Designing a nanobody against a Sinorhizobium/Ensifer nodulation protein

A helical surface that mixes nonpolar and charged side chains poses a chemical problem: a binder must cover the greasy parts without stranding charges away from water. Here that surface belongs to a nodulation protein from the Sinorhizobium/Ensifer group, possibly a single domain of it.

Target sequence: MALPQYRKQLLSLKSPQLDDLFEAYALVAEALETLNMQVPEQPERLAEYRDICASIQTEVLSLLRECNGA

Starting nanobody: EVQLVESGGGLVQPGGSLRLSCAASGFPFKYYDMSWVRQAPGKGLEWIGRITSSGSTSYNPSLESLVTISRDNSKNTLYLQMNSLRAEDTATYYCARDSIYSSDDGIDGLDYWGQGTTVTVSS

In silico complex, binder last:
Amino acid sequence: MALPQYRKQLLSLKSPQLDDLFEAYALVAEALETLNMQVPEQPERLAEYRDICASIQTEVLSLLRECNGA
Amino acid sequence: EVQLVESGGGLVQPGGSLRLSCAASGFPFKYYDMSWVRQAPGKGLEWIGRITSSGSTSYNPSLESLVTISRDNSKNTLYLQMNSLRAEDTATYYCARDSIYSSDDGIDGLDYWGQGTTVTVSS
């Protein structure tokens, strides 16, 4: 997942909002791993959690651009 | 810090309806699945239902015809609509945040709970 590569940068910014988003991302990513291993498959739930993961990533990257690009 | 504050409880007559609210703060509410749980006096916890971040719902089959869960992500608020209330629906009602997005229905994955709001169904 793309967000783990930004973990150090997130921690150095000391942003509670970013910390909260990272926590949510970690939980959704874990849920995706679990769902991918389940039988029977649940494609609607997989798609939903992938969308959530993408939305969190977009929000985190937007916040990081604001911090860097000021 | 995560806060969940239920409201809207009170006394209602049998056959009546009631809408409970849960105000959420301290976390990005729109990305979390949420649940309602109740506990009747002297009884164990009973899971009512769950709503995903996108609005998909699942319910305890024994309660499905009586309850509707909804959310308003712009207001960070979770709702429980209850209809055709009976004396056995007398309970403290809790909202809770789900820490396990892929978990099956139930209470095992609920990591933060509100203080509860009490509903009394009595004539």
């Amino acid at each position: 997942m793309a967000l783990p590569q930004y973990r150090k940068q997130l921690l150095s910014l000391k942003s509670p909002q970013l910390d909260d988003l990272f926590e949510a991302y970690a939980l959704v990513a874990e849920a995706l791993e679990t769902l991918n291993m389940q039988v029977p498959e649940q494609p609607e739930r997989l798609a939903e959690y992938r969308d959530i993961c993408a939305s969190i990533q977009t929000e985190v990257l937007s916040l990081l651009r604001e911090c860097n690009g000021a | 810090e995560v806060q969940l504050v239920e409201s809207g409880g009170g006394l209602v007559q049998p056959g009546g309806s009631l809408r409970l609210s849960c105000a959420a703060s301290g976390f990005p509410f729109k990305y979390y699945d949420m649940s309602w749980v109740r506990q009747a006096p002297g009884k164990g916890l009973e899971w009512i239902g769950r709503i995903t971040s996108s609005g998909s719902t699942s319910y305890n089959p024994s309660l499905e015809s009586l309850v509707t869960i909804s959310r308003d992500n712009s207001k960070n608020t979770l709702y429980l609509q209850m209809n055709s209330l009976r004396a056995e629906d007398t309970a403290t009602y809790y909202c809770a945040r789900d820490s396990i997005y892929s978990s099956d229905d139930g209470i095992d994955g609920l990591d933060y709970w509100g203080q509860g709001t009490t509903v009394t169904v009595s004539s």

All structures and binding effects here are computed predictions, not experimental measurements. Numbering is sequential along each chain and follows no antibody scheme.

At the start, binder Y31 in CDR1 rests against target L21, I52, S55 and I56 and hydrogen-bonds to target E59, which also pairs with binder K30. CDR2 meets target E48, and CDR3 reaches target A31, R45 and Y49. Each round makes substitutions in the incumbent, the best nanobody so far.

1. Problem: What do I100M and S103P in CDR3 do? Solution: Predicted affinity is higher, and both are kept. I100 has no stable partner, whereas M100 lies against target V28 and Y49, perhaps because its longer, flexible chain reaches this nonpolar patch. Position 103 only grazes target R45 before and after. The two contributions cannot be separated.

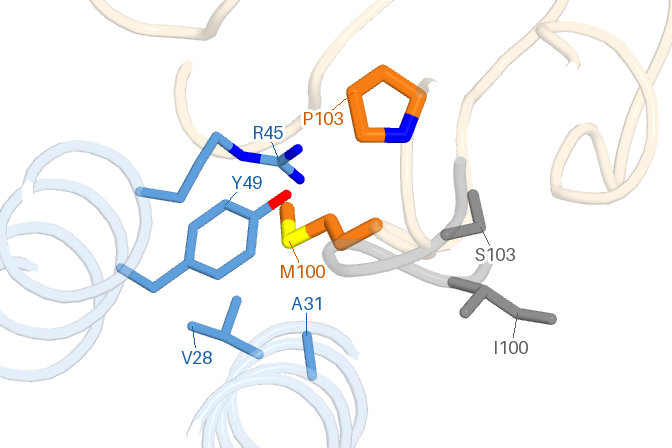
I100M and S103P, with old side chains gray, new ones orange, and target V28, A31, R45 and Y49 blue. These views use one predicted model apiece and draw its polar contacts as dashes; a bond that most other predictions lack is treated as absent in the text.

2. Problem: How do K30Y and Y31R in CDR1 fare? Solution: The predicted effect is strongly negative, so the incumbent stays. The variant cannot be placed reliably. Removing the lysine that pairs with target E59 and putting a charge into the nonpolar site of binder Y31 may both be costly.

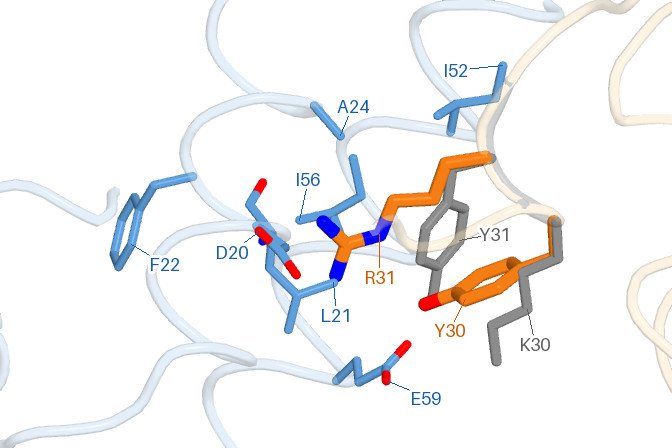
K30Y and Y31R laid onto the incumbent's pose, near target L21, I52, I56 and E59.

3. Problem: What follows from D33Y in CDR1 with Y101I in CDR3? Solution: The predicted effect is positive, making this the incumbent. D33 hydrogen-bonds to target Y49; Y33 instead leans on that ring and hydrogen-bonds to target E48. A neutral aromatic plausibly suits this acidic neighbor better than a carboxylate does. Position 101 makes only glancing contacts with either side chain.

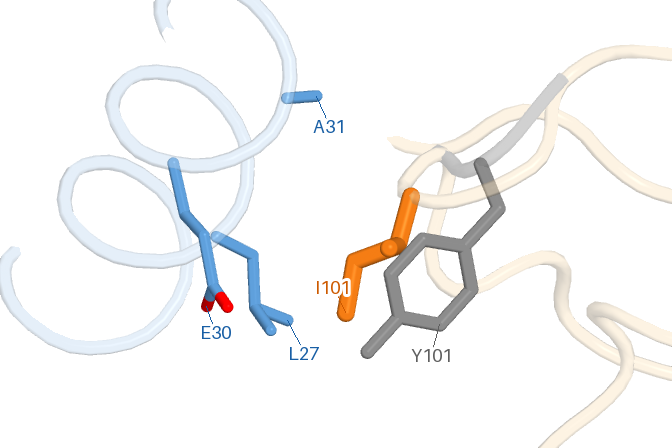
Y101I beside target L27, E30 and A31.

4. Problem: What happens with Y32N in CDR1 and T52L in CDR2? Solution: Predicted affinity is far lower, and neither is kept. No dependable binding geometry emerges. Small, polar asparagine probably cannot replace the ring covering target A24 and L27, while leucine brings nonpolar bulk to where threonine brushes target E48.

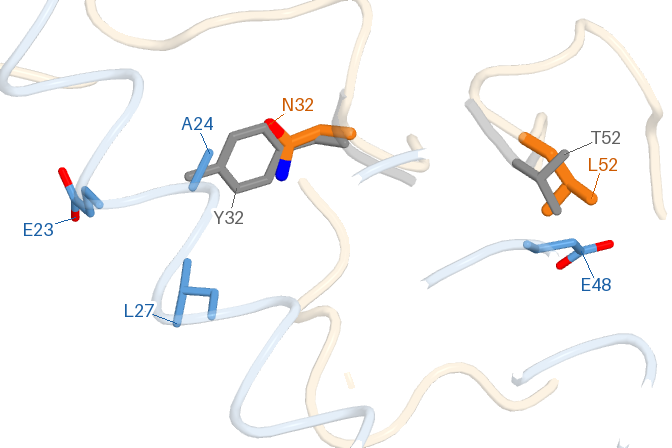
Y32N and T52L with target E23, A24, L27 and E48.

5. Problem: How does Y32F in CDR1 combine with I101L in CDR3? Solution: The pair gives higher predicted affinity and carries forward. F32 retains the contacts with target A24 and L27, suggesting that the hydroxyl is dispensable. L101 settles against target E30 and A31, which I101 only skims, perhaps because leucine branches farther from the backbone. Binder P28 also gains contact with target A24.

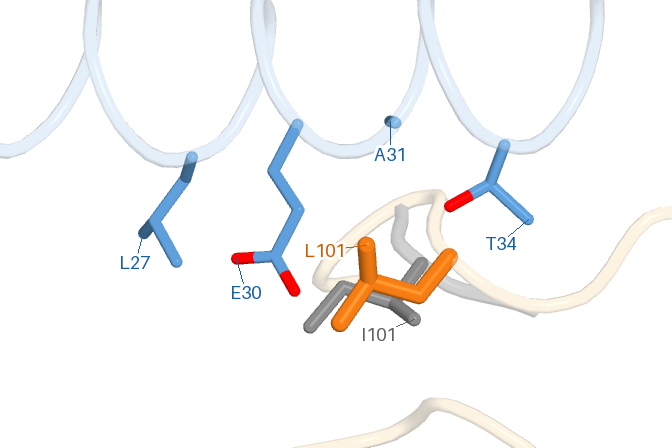
I101L among target L27, E30, A31 and T34.

6. Problem: What is the effect of Y31E and F32W in CDR1? Solution: The predicted effect is strongly negative, and the incumbent stands. The variant's placement is uncertain. Glutamate would give up the aromatic packing of Y31 and face a like charge on target E59; tryptophan may be too large for the spot over target A24 and L27.

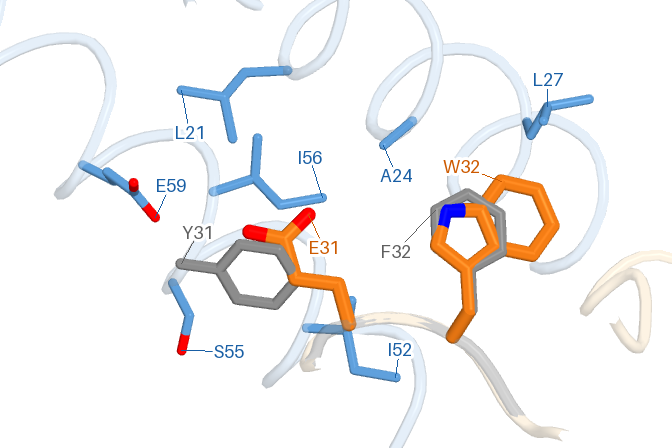
Y31E and F32W laid onto the incumbent's pose, near target L21, A24, L27, I56 and E59.

7. Problem: What do D98P and S102R in CDR3 do? Solution: Predicted affinity is higher, and both join the incumbent. Neither new residue holds a steady target contact, and the backbone hydrogen bond from S102 to target R45 disappears. Nearby, binder P103 trades its backbone hydrogen bond to R45 for packing and leaves target Q38, while binder D104 gains a salt bridge to R45. The benefit may be indirect, through a reshaped loop.

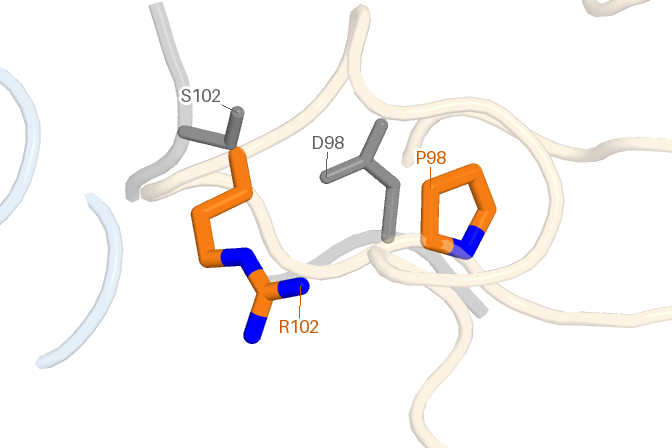
D98P and S102R, with no target residue close enough to draw.

8. Problem: How do Y31F and F32M in CDR1 compare with the incumbent? Solution: They give far lower predicted affinity and are dropped. F31 keeps the packing of Y31 but loses its hydrogen bonds to target E59 and the backbone of target S55. M32 merely grazes target A24 and leaves L27, and binder S54 loses its bond to target E48. Both polar and packing losses probably matter.

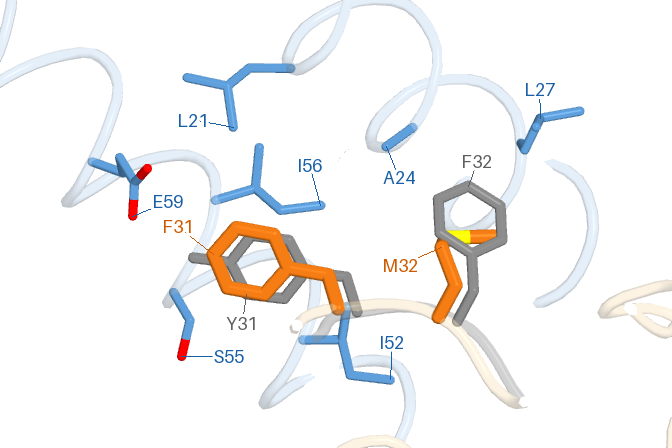
Y31F and F32M with target A24, L27, S55, I56 and E59.

9. Problem: What comes of F32V in CDR1 and S54W in CDR2? Solution: A large negative predicted effect leaves the incumbent in place. The complex cannot be modelled with confidence. Valine is probably too short to cover target A24 and L27, and tryptophan replaces a small hydrogen-bond donor to target E48 with a bulky ring.

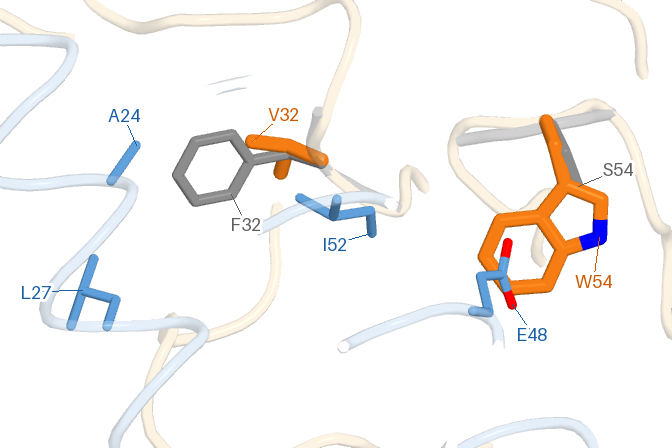
F32V and S54W laid onto the incumbent's pose, near target A24, L27, E48 and I52.

10. Problem: What happens with S58A in CDR2 and M100G in CDR3? Solution: Predicted affinity is much lower, so both are discarded. No reliable pose is found. S58 has no lasting target contact, whereas M100 covers target V28 and Y49 and makes a backbone hydrogen bond to Y49. Glycine, which removes the side chain and loosens the loop, is the likelier cause, though it is not tested alone.

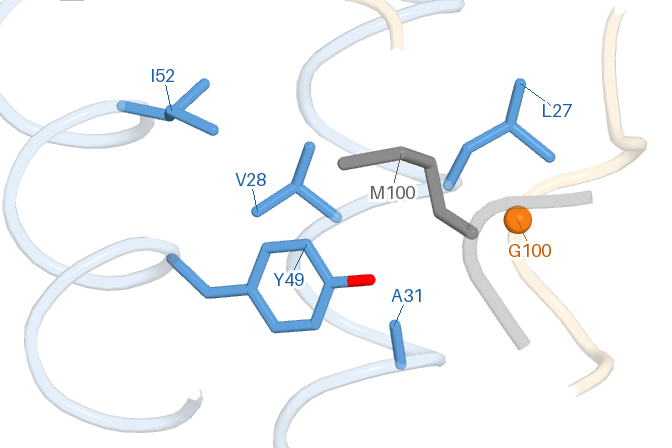
M100G near target L27, V28, A31, Y49 and I52.

11. Problem: How do F32P in CDR1 and S53D in CDR2 fare? Solution: The predicted effect is strongly negative, and the incumbent remains. The binding geometry is unresolved. Proline removes the aromatic contact with target A24 and L27 and may distort CDR1. Aspartate may be repelled where serine lightly touches target E48 and I52.

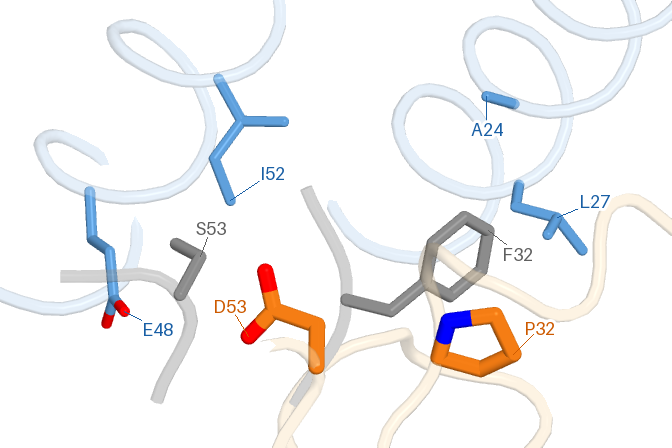
F32P and S53D beside target A24, L27, E48 and I52.

12. Problem: What follows from F27Q in CDR1 with R50S in CDR2? Solution: Predicted affinity is far lower, and neither carries forward. F27 only brushes target D20, R50 sits near the like charge of target R45, and neither replacement makes a steady contact. These contacts do not explain the result; the original residues may support the nanobody's own loops.

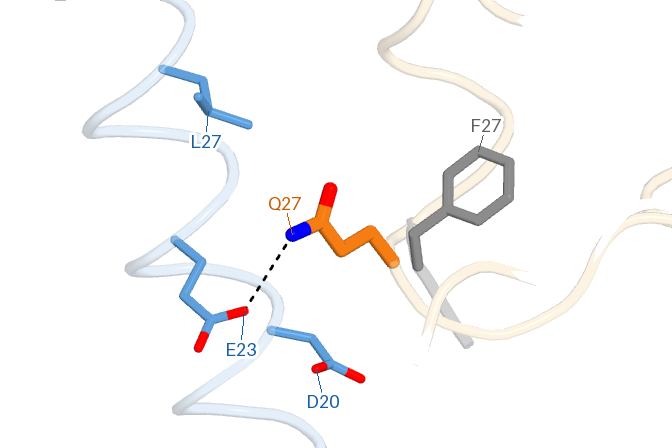
F27Q near target D20, E23 and L27.

13. Problem: What do Y31F and Y33V in CDR1 do? Solution: Their predicted effect is large and negative, so the incumbent stays. F31 again packs without hydrogen bonds, and V33 loses the hold of Y33 on target E48 and Y49. Binder S54 lets go of target E48, and binder P103 and D104 of target R45. A new backbone hydrogen bond from binder M100 to R45 apparently cannot compensate.

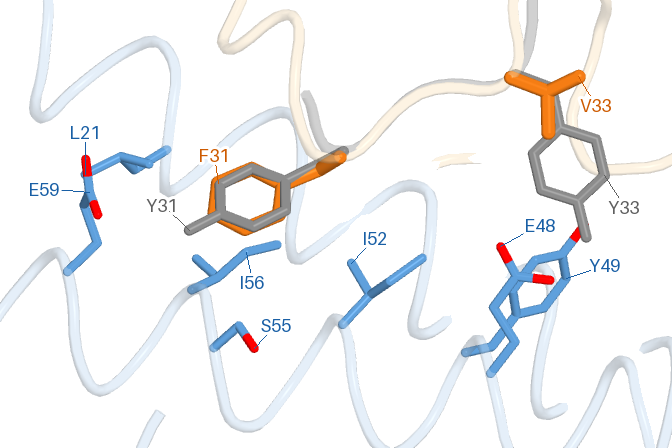
Y31F and Y33V with target E48, Y49, I52, S55 and E59.

14. Problem: How does Y33S in CDR1 combine with L101W in CDR3? Solution: The pair is set aside with much lower predicted affinity. S33 scarcely reaches target E48 and loses Y49, while W101 only skims target A31 and loses E30. Binder M100 gains target L27, but binder Y31 and S54 lose their bonds to target S55 and E48, respectively. Serine seems too small and tryptophan poorly shaped.

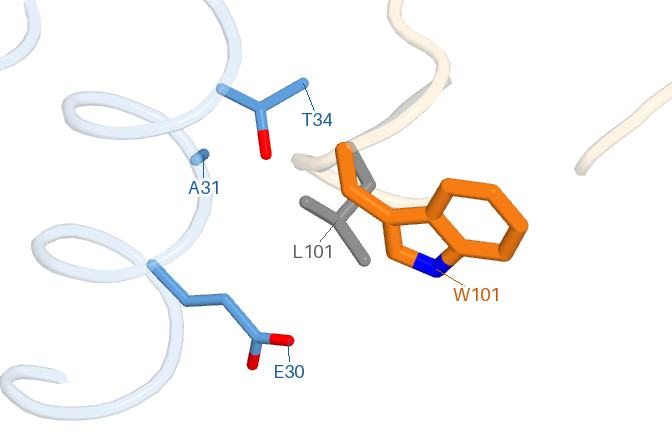
L101W beside target E30, A31 and T34.

15. Problem: What is the effect of M100I and P103S in CDR3? Solution: Predicted affinity is far lower, and the incumbent holds. This reversal of round 1 yields no trustworthy pose. It suggests that M100 against target V28 and Y49, P103 against target R45, or both remain important in the altered loop.

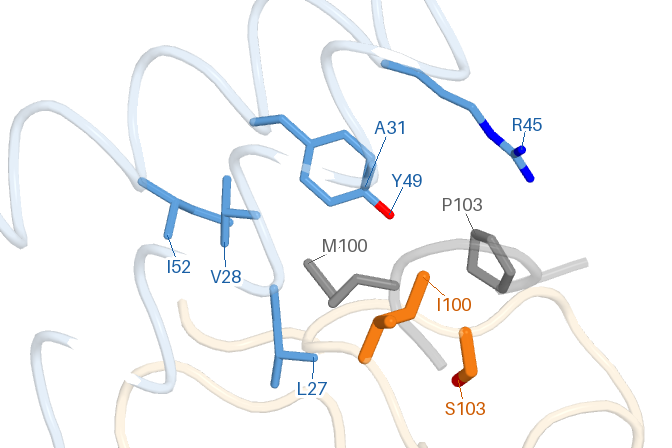
M100I and P103S with target V28, A31, R45 and Y49.

16. Problem: What comes of Y33D in CDR1 and L101Y in CDR3? Solution: The predicted effect is negative, and neither is kept. Y101 covers more than leucine, adding target L27, T34 and a hydrogen bond to E30. Binder M100 also gains target L27, and binder P103 a backbone hydrogen bond to target R45. However, D33 exchanges the contacts of Y33 for a like charge near target E48, and binder S54 loses its bond there, which may outweigh the gains.

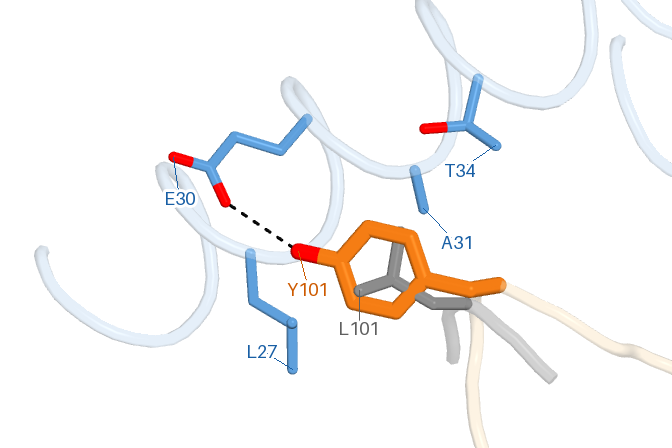
L101Y among target L27, E30, A31 and T34.

The best design overall is the incumbent from round 7, with far higher predicted affinity than the start. It carries Y32F, D33Y, D98P, I100M, Y101L, S102R and S103P, and its interface is modelled with confidence.

Final nanobody: EVQLVESGGGLVQPGGSLRLSCAASGFPFKYFYMSWVRQAPGKGLEWIGRITSSGSTSYNPSLESLVTISRDNSKNTLYLQMNSLRAEDTATYYCARPSMLRPDDGIDGLDYWGQGTTVTVSS

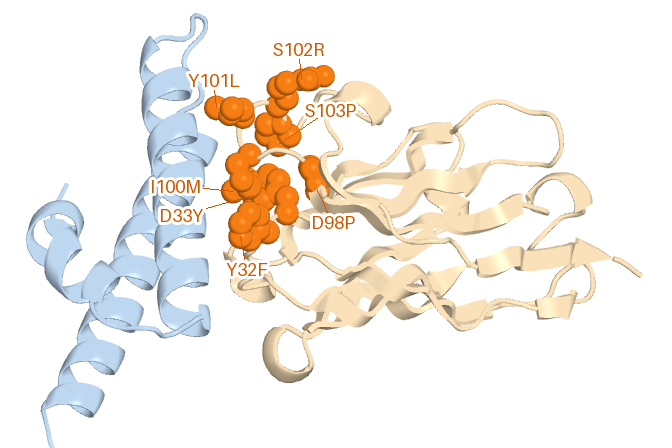
The final complex, with the target pale blue, the binder pale orange and side chains that differ from the start as orange spheres.

What does this target want from a binder? Substitutions always come in pairs here, so preferences at single positions are inferred. In CDR1, the predictions favor a run of aromatics: tyrosine at 31 to cover target L21, I52 and I56 while bonding to S55 and E59, phenylalanine at 32 over target A24 and L27, and tyrosine at 33 against target E48 and Y49. In CDR3, they favor flexible, nonpolar methionine at 100 on target V28 and Y49, leucine at 101 on target E30 and A31, and a loop containing P98 and R102 that presents P103 and D104 to target R45. Around this core, binder K30 pairs with target E59, and the small hydroxyl side chains of binder T52 and S54 bond to target E48.

The predictions disfavor charge or loss of the hydroxyl at binder position 31, departures from a single aromatic ring at 32, small side chains at 33 or 100, tryptophan at 54 or 101, and acidic residues facing target E48. They also favor keeping binder F27 and R50, even though these offer little direct contact.